User: How can a nanobody grip a helical surface where nonpolar side chains lie among charged ones, many of them arginines? The target is an oxidoreductase-like domain-containing protein from Gammaproteobacteria.

Target: MKKPDTRTAMARLIGEIRAALPFDAPETRYCGDDCRFCAPKLLAYLESELEEWEQRLADGGRPDFGDLNRLARSARRIHRALQRNGLLPASAADAGQEHDRQTENEP

Starting nanobody: QVQLVETGGGLVQPGGSLRLSCTASGFTYIPFYMTWYRQAPGKQRELVAVIFSSDDSTNYTDSVRGRFTISRDNTKNMVYLQMNSLKPEDTAVYYCNVSGDNSWGQGTQVTVSS

Structure prediction before any mutation:
């Protein structure tokens, strides 16, 4: 039993990540007050991983699905960190959900 | 927390068809791809099919190519697996997954038996 074509899958994943994350947007030049969050460093790290995989694919490399999962996980974590810091448009996966602004500070 | 709910499994005769559904919720990230895996008794979980979020491009393990079709609902985080021409070797618990996330649902049992 053979795996799906992982070279095509990795190329697709790289394209998805480049479309979802703002590698060149000026708003991502932000680091947090205590230096625990730094969008340029996170994005630079992720972009270096993407460039490495692009080069490996160009050289005929064969990723396995573990490689895809690790890259996707890295991208998801960075995407979530940017989202929490207000550096992305809203991209919630919840269908039809609304923030309930009627819940005042009751306690 | 990510929640995954698989449905649509059942008992079917060889040559039959089933359609599996997966609802994924509780995550706040873009799902880059969604997958179906299966696990037969005593075996490791194996990849069956993948669909990418941006253009719905797909890929399949060789043993199901031409018989199974993965698809998704673009307005929801739902993914489907249409299984045709089922064989006894397709008997397994089927699981969906979102971009390699560590959370798993309970799966849905597919049994192909004459």
């Amino acid at each position: 039993m053979k795996k799906p074509d992982t070279r095509t899958a990795m190329a697709r994943l790289i394209g998805e990540i480049r479309a979802a994350l703002p590698f060149d947007a000026p708003e991502t030049r932000y680091c947090g007050d205590d230096c625990r969050f730094c969008a340029p460093k996170l994005l630079a790290y992720l972009e270096s991983e993407l460039e490495e995989w692009e080069q490996r694919l160009a050289d005929g490399g064969r990723p396995d699905f573990g490689d895809l999962n690790r890259l996707a996980r890295s991208a998801r974590r960075i995407h979530r960190a940017l989202q929490r810091n207000g550096l992305l448009p809203a991209s919630a996966a919840d269908a039809g959900q609304e923030h309930d602004r009627q819940t005042e500070n009751e306690p | 927390q990510v929640q995954l709910v698989e449905t649509g499994g059942g008992l079917v005769q060889p040559g039959g068809s089933l359609r599996l559904s997966c609802t994924a919720s509780g995550f706040t990230y873009i799902p880059f791809y969604m997958t179906w895996y299966r696990q037969a008794p005593g075996k490791q979980r194996e990849l069956v099919a993948v669909i990418f979020s941006s253009d719905d491009s797909t890929n399949y393990t060789d043993s199901v190519r031409g018989r199974f079709t993965i698809s998704r609902d673009n307005t929801k985080n739902m993914v489907y697996l249409q299984m045709n021409s089922l064989k006894p070797e397709d008997t397994a618990v089927y699981y969906c997954n979102v971009s390699g996330d560590n959370s798993w649902g309970q799966g849905t049992q597919v049994t192909v038996s004459s």

Model: It has to cover the nonpolar patch while giving nearby charges partners. Initially, binder Phe32, Tyr33 and Phe52 surround target Leu13, while binder Asp55 and Asp101 pair with target Arg12 and Arg76. Numbering is sequential along each chain, not an antibody scheme. All structures and outcomes here are computed predictions, untested by experiment.

User: Does S53G+S57R impair binding to the target?

Model: Yes, predicted binding is greatly impaired. In the parent, the best design so far, these CDR2 serines only graze target Glu16 and Arg12. The variant has no reliable pose, so repulsion between the new arginine and target Arg12 is just one possibility.

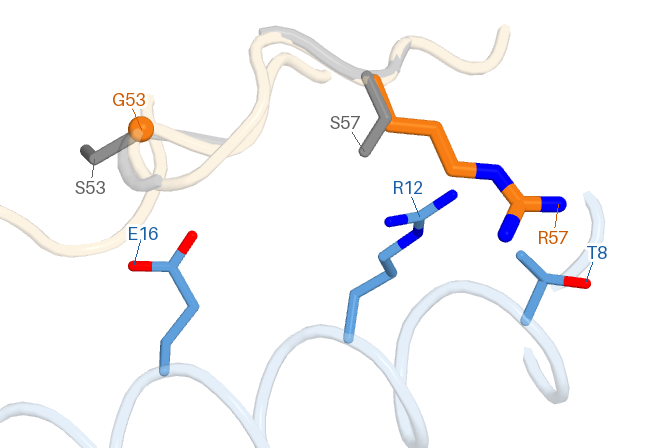
S53G+S57R is overlaid on the parent's pose near target Thr8, Arg12 and Glu16, with old side chains gray, new ones orange and target residues blue. Here and below, any dashes link polar atoms that lie close in one sampled model; the discussion ignores those that don't recur across predictions.

User: What's the effect of Y33F+S54G+S99G?

Model: Negative, by prediction. Without its hydroxyl, binder residue 33 loses its hydrogen bonds to target Asn69, and it also leaves Phe65. Binder Gly54 keeps only a backbone bond to target Glu16, and Gly99 lets go of target Arg76. New hydrogen bonds elsewhere in CDR3 apparently don't compensate.

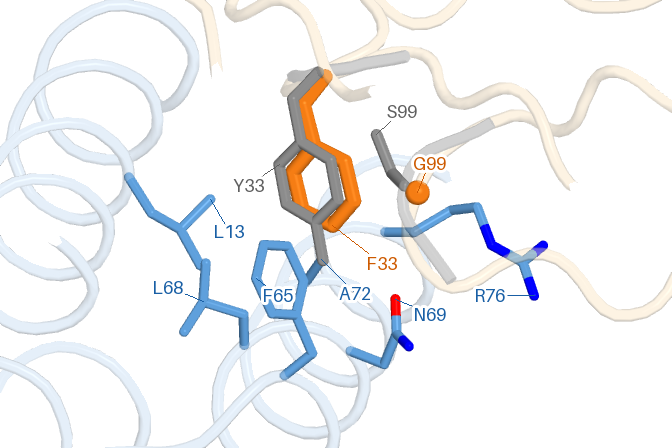
Y33F and S99G are shown with target Leu13, Phe65, Asn69 and Arg76.

User: Is S54T+S57T+G100S a neutral change?

Model: No, it's predicted to be very detrimental. Binder Ser54 hydrogen-bonds to target Glu16 in the parent, while Ser57 and Gly100 make only glancing contact. Each edit adds bulk, so crowding is plausible, but there is no dependable pose to check.

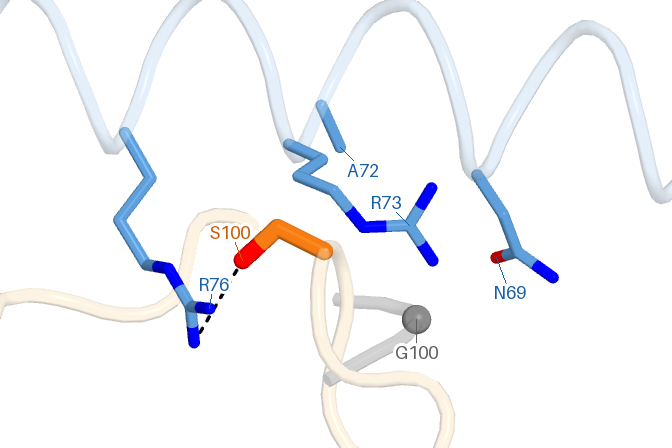
G100S is shown with target Asn69, Ala72, Arg73 and Arg76.

User: What would you expect from S54A+D55S?

Model: Expect weaker binding, likely. Binder Ser55 takes over the side-chain hydrogen bond to target Glu16 that Ala54 cannot make, but the salt bridge to target Arg12 disappears. Binder Tyr33 also loses a bond to target Asn69. Either loss could matter.

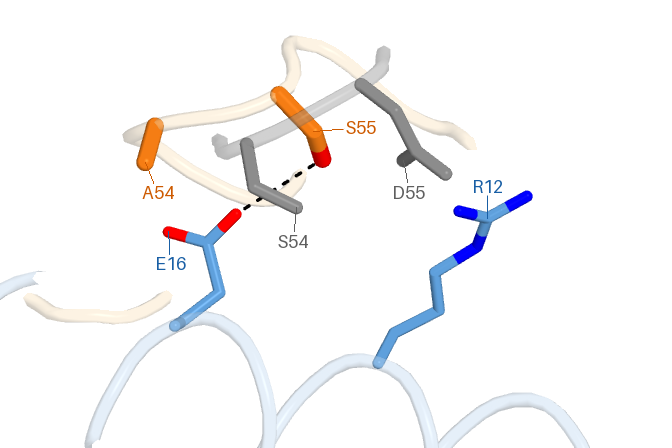
S54A+D55S is shown with target Arg12 and Glu16.

User: Does T28Y+F52W impair binding?

Model: No, it improves predicted binding and becomes the parent. Binder Trp52 lies against the same target residues as the phenylalanine: Ala9, Arg12, Leu13 and Glu16. Its larger ring may cover that stretch of helix more fully. Binder Tyr28 only brushes target Gln83, though this trial cannot separate the edits.

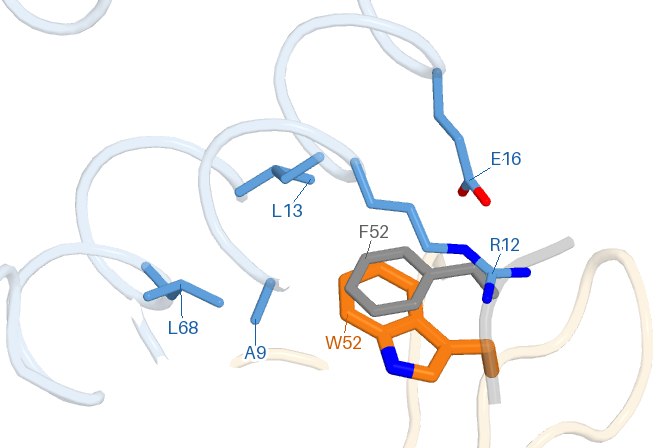
F52W is shown with target Ala9, Arg12, Leu13 and Glu16.

User: What does W52F+S99A+N102D do to binding?

Model: Negative, and strongly so in the prediction. Binder Phe52 keeps the same neighbors with a smaller ring. Ala99 retains its backbone bond to target Arg76 but loses the serine's side-chain bond, and residue 102 loses its faint contact with target Arg73. The losses may add up.

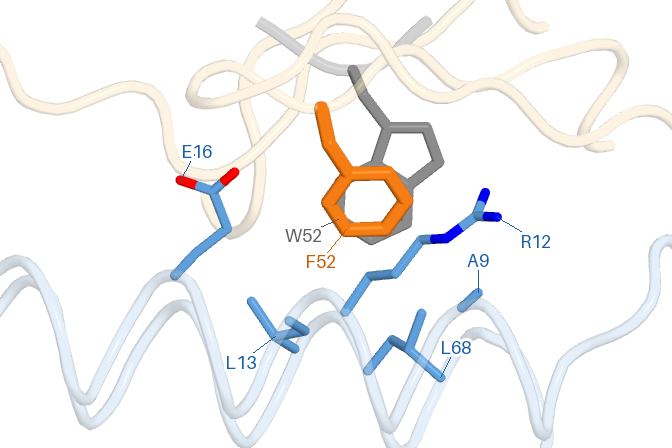
W52F is shown with target Ala9, Arg12, Leu13 and Glu16.

User: Is G100Y neutral as far as binding goes?

Model: No, it's computed to be highly detrimental, leaving no trustworthy pose. The backbone of binder Gly100 hydrogen-bonds to target Arg73 in the parent. That close approach probably leaves little room for a side chain, or needs a bend that glycine allows, consistent with the earlier trial containing G100S.

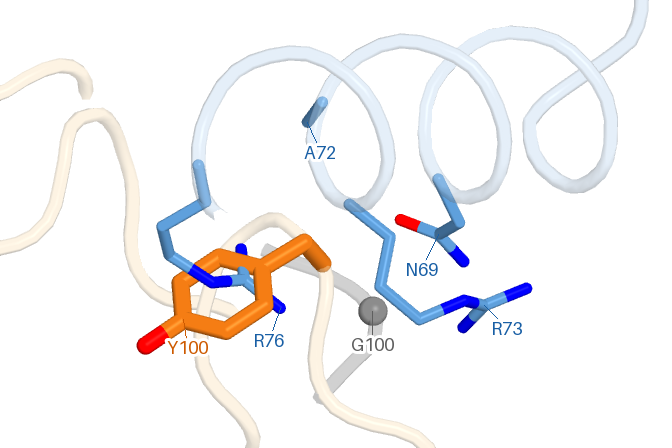
G100Y is overlaid on the parent's pose beside target Asn69, Ala72, Arg73 and Arg76.

User: What would you expect if P31V were applied?

Model: Expect stronger binding, probably, so Val31 is carried forward. Neither residue makes lasting contact with the target, and binder Tyr33 even loses its packing against target Leu68, so contacts don't explain the gain. Removing proline's constraint might help CDR1 settle.

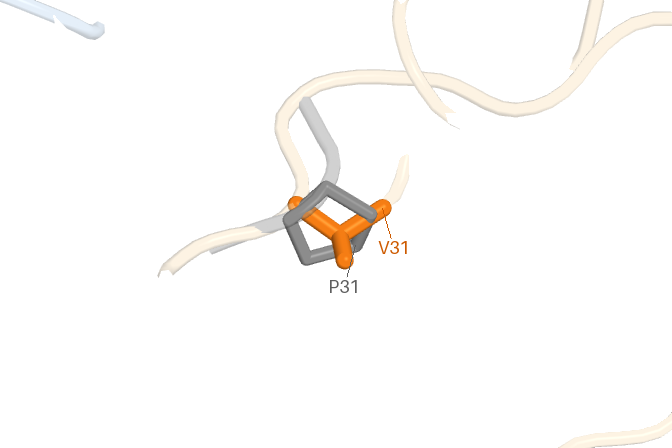
P31V is shown with no target residue close enough to draw.

User: Does D55Y+G100R weaken binding?

Model: Yes, severely in the model, and no convincing pose emerges. The edits remove the binder carboxylate that pairs with target Arg12 and replace the glycine beside target Arg73. An arginine there would bring both bulk and positive charge to an already positive helix.

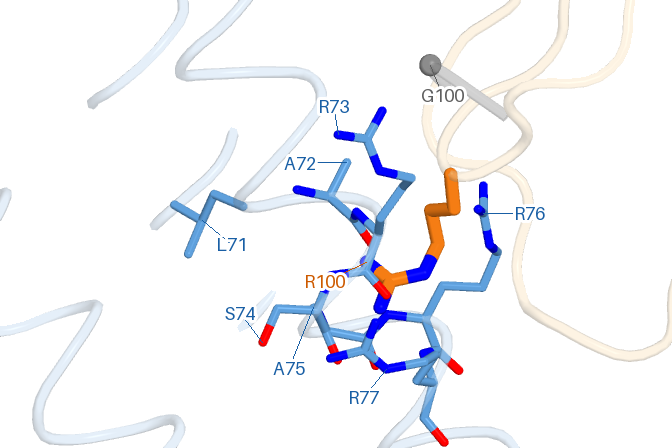
G100R is overlaid on the parent's pose near target Ala72, Arg73, Arg76 and Arg77.

User: What's the effect of Y28T+W52F+N102D?

Model: Negative, as modelled. The edited positions keep their target neighbors, but binder Tyr33 and Tyr37 each lose a hydrogen bond to target Asn69. The result supports keeping Tyr28 and Trp52 together, without showing which matters more.

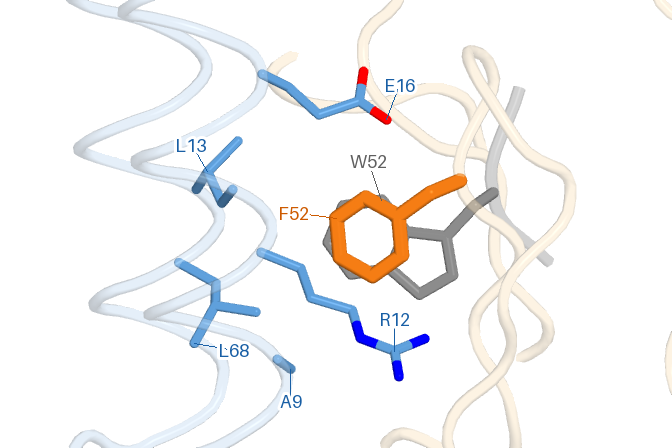
W52F is shown with target Ala9, Arg12, Leu13 and Glu16.

User: Is Y33Q+D55S+S99N neutral?

Model: No, it's predicted to be very detrimental. The binder adopts a different pose, in which Gln33 leaves target Leu13, Phe65 and Ala72 and merely skims Ala20 and His79. Binder Ser55 now bonds to target Gln83 instead of Arg12, and Asn99 to target Ala20 instead of Arg76. Changing several anchors at once seems to undo the original fit.

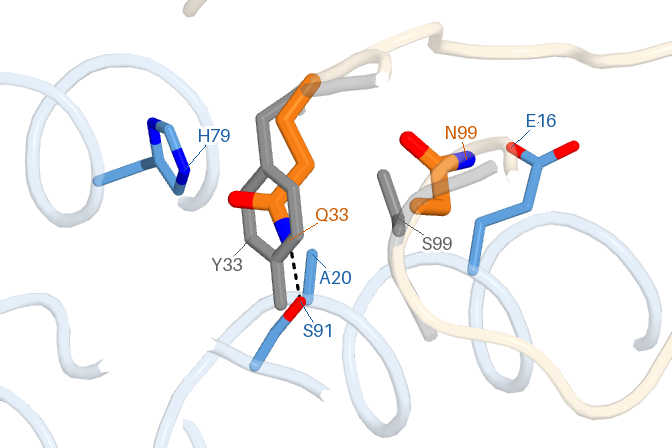
Y33Q and S99N are shown near target Glu16, Ala20 and His79, with the parent overlaid on the new pose.

User: What should I expect from Y33L alone?

Model: Expect much weaker binding. Binder Tyr33 rests against target Leu13, Phe65 and Ala72 while hydrogen-bonding to Asn69 and the backbone of Leu68 and Asn69. Leucine scarcely reaches Leu13, and the pose shifts. Being nonpolar is apparently not enough, as this spot seems to need tyrosine's reach and hydroxyl.

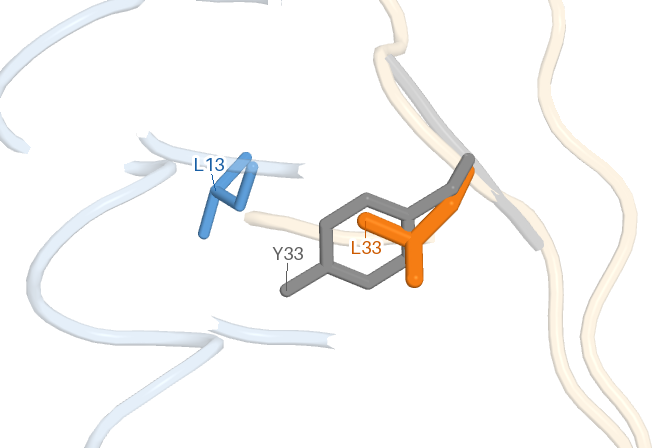
Y33L is shown with target Leu13, with the parent overlaid on the new pose.

User: Does Y29S+S53I+N102D impair binding?

Model: No, predicted binding improves, making this the parent. Binder Asp102 packs against target Arg73 and forms a salt bridge, where asparagine hardly touched it. Binder Ser29 keeps contact with target Arg80 but gives up Arg76, which gains a bond to the backbone of binder Ile30. Residue 53 makes no stable contact either way. N102D also appeared in losing trials without this bridge, so the combination may matter.

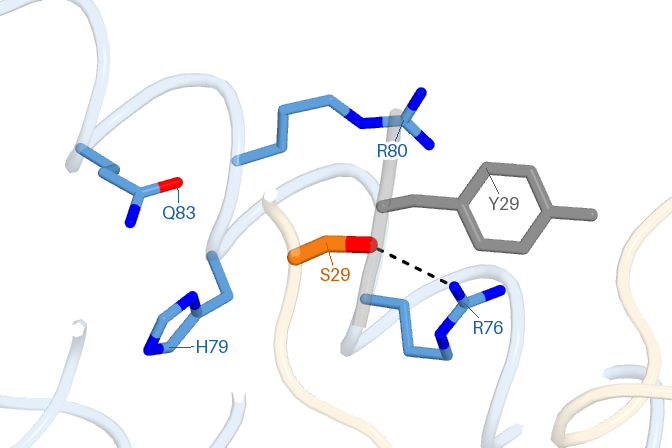
Y29S is shown with target Arg76, His79, Arg80 and Gln83.

User: What's the effect of F27Y+D102N?

Model: Neutral, approximately, by prediction, so the parent stays. Binder residue 27 trades a light touch on target Glu98 for one on Gln97. Binder Asn102 still lies against target Arg73, with a hydrogen bond replacing the salt bridge, which suggests that the charge is not essential.

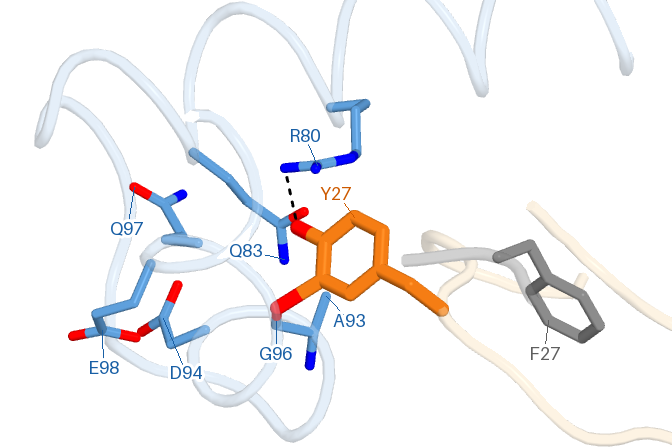
F27Y is shown with target Arg80, Gln83, Gln97 and Glu98.

User: Is I30W+T35I+D101A a neutral change?

Model: No, the model finds it strongly detrimental. Binder Ala101 loses the salt bridge to target Arg76, and Trp30 loses a backbone bond to that arginine despite reaching target Ala20 and Leu21. Binder residue 35 stays on target Phe65, but Tyr33 comes off it. A looser hold on Arg76 is a plausible cause, though no edit is isolated.

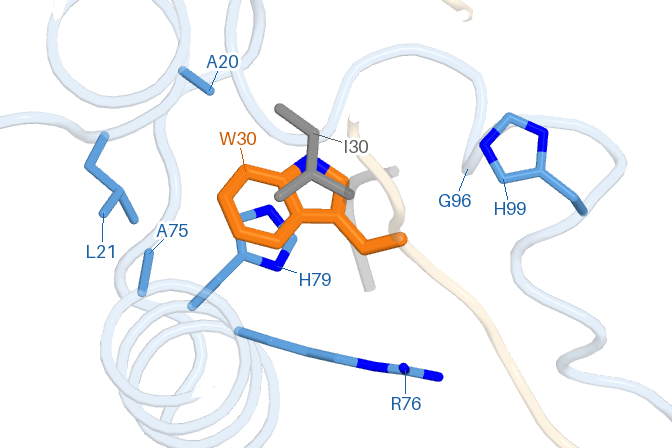
I30W is shown with target Ala20, Leu21, Arg76 and His79.

User: What would you expect from Y28Q+W52F+V98K?

Model: Expect weaker binding, likely. Binder Lys98 keeps the backbone bond to target Arg76 but puts a positive charge beside it. Binder residue 28 moves from target Gln97 to His99, and Phe52 offers the same neighbors a smaller ring. Repulsion and reduced coverage could both contribute.

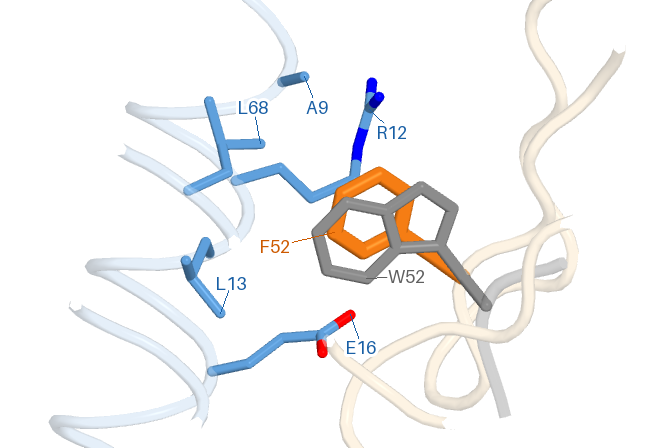
W52F is shown with target Ala9, Arg12, Leu13 and Glu16.

User: Which design is best overall, and what does this target want?

Model: The best carries T28Y+Y29S+P31V+F52W+S53I+N102D. It is predicted to bind far better than the start, with a confidently modelled interface.

Final nanobody: QVQLVETGGGLVQPGGSLRLSCTASGFYSIVFYMTWYRQAPGKQRELVAVIWISDDSTNYTDSVRGRFTISRDNTKNMVYLQMNSLKPEDTAVYYCNVSGDDSWGQGTQVTVSS

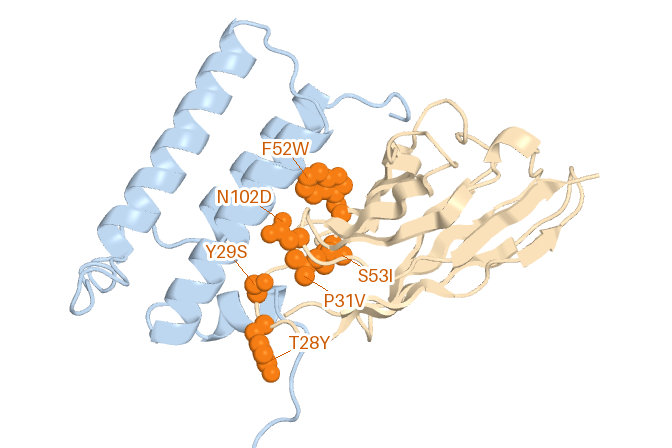
The whole final complex shows the target in pale blue and the binder in pale orange, with side chains that differ from the start as orange spheres.

The predictions favor an aromatic core around target Leu13, made of binder Phe32, Tyr33 with its hydroxyl toward target Asn69, and probably tryptophan at 52, although that position never changes alone. Binder Thr35, Leu47 and Val50 cover target Phe65.

Around this core, they favor acidic or polar partners for the target's arginines: binder Asp55 and serines 54 and 57 for Arg12, Asp101 and the Ile30 backbone for Arg76, and aspartate or asparagine at 102 for Arg73. They also favor glycine at 100 and valine over proline at 31, perhaps for loop shape. They argue against replacing Tyr33, adding a side chain at 100, removing Asp55 or Asp101, and placing positive charges near the target's arginines.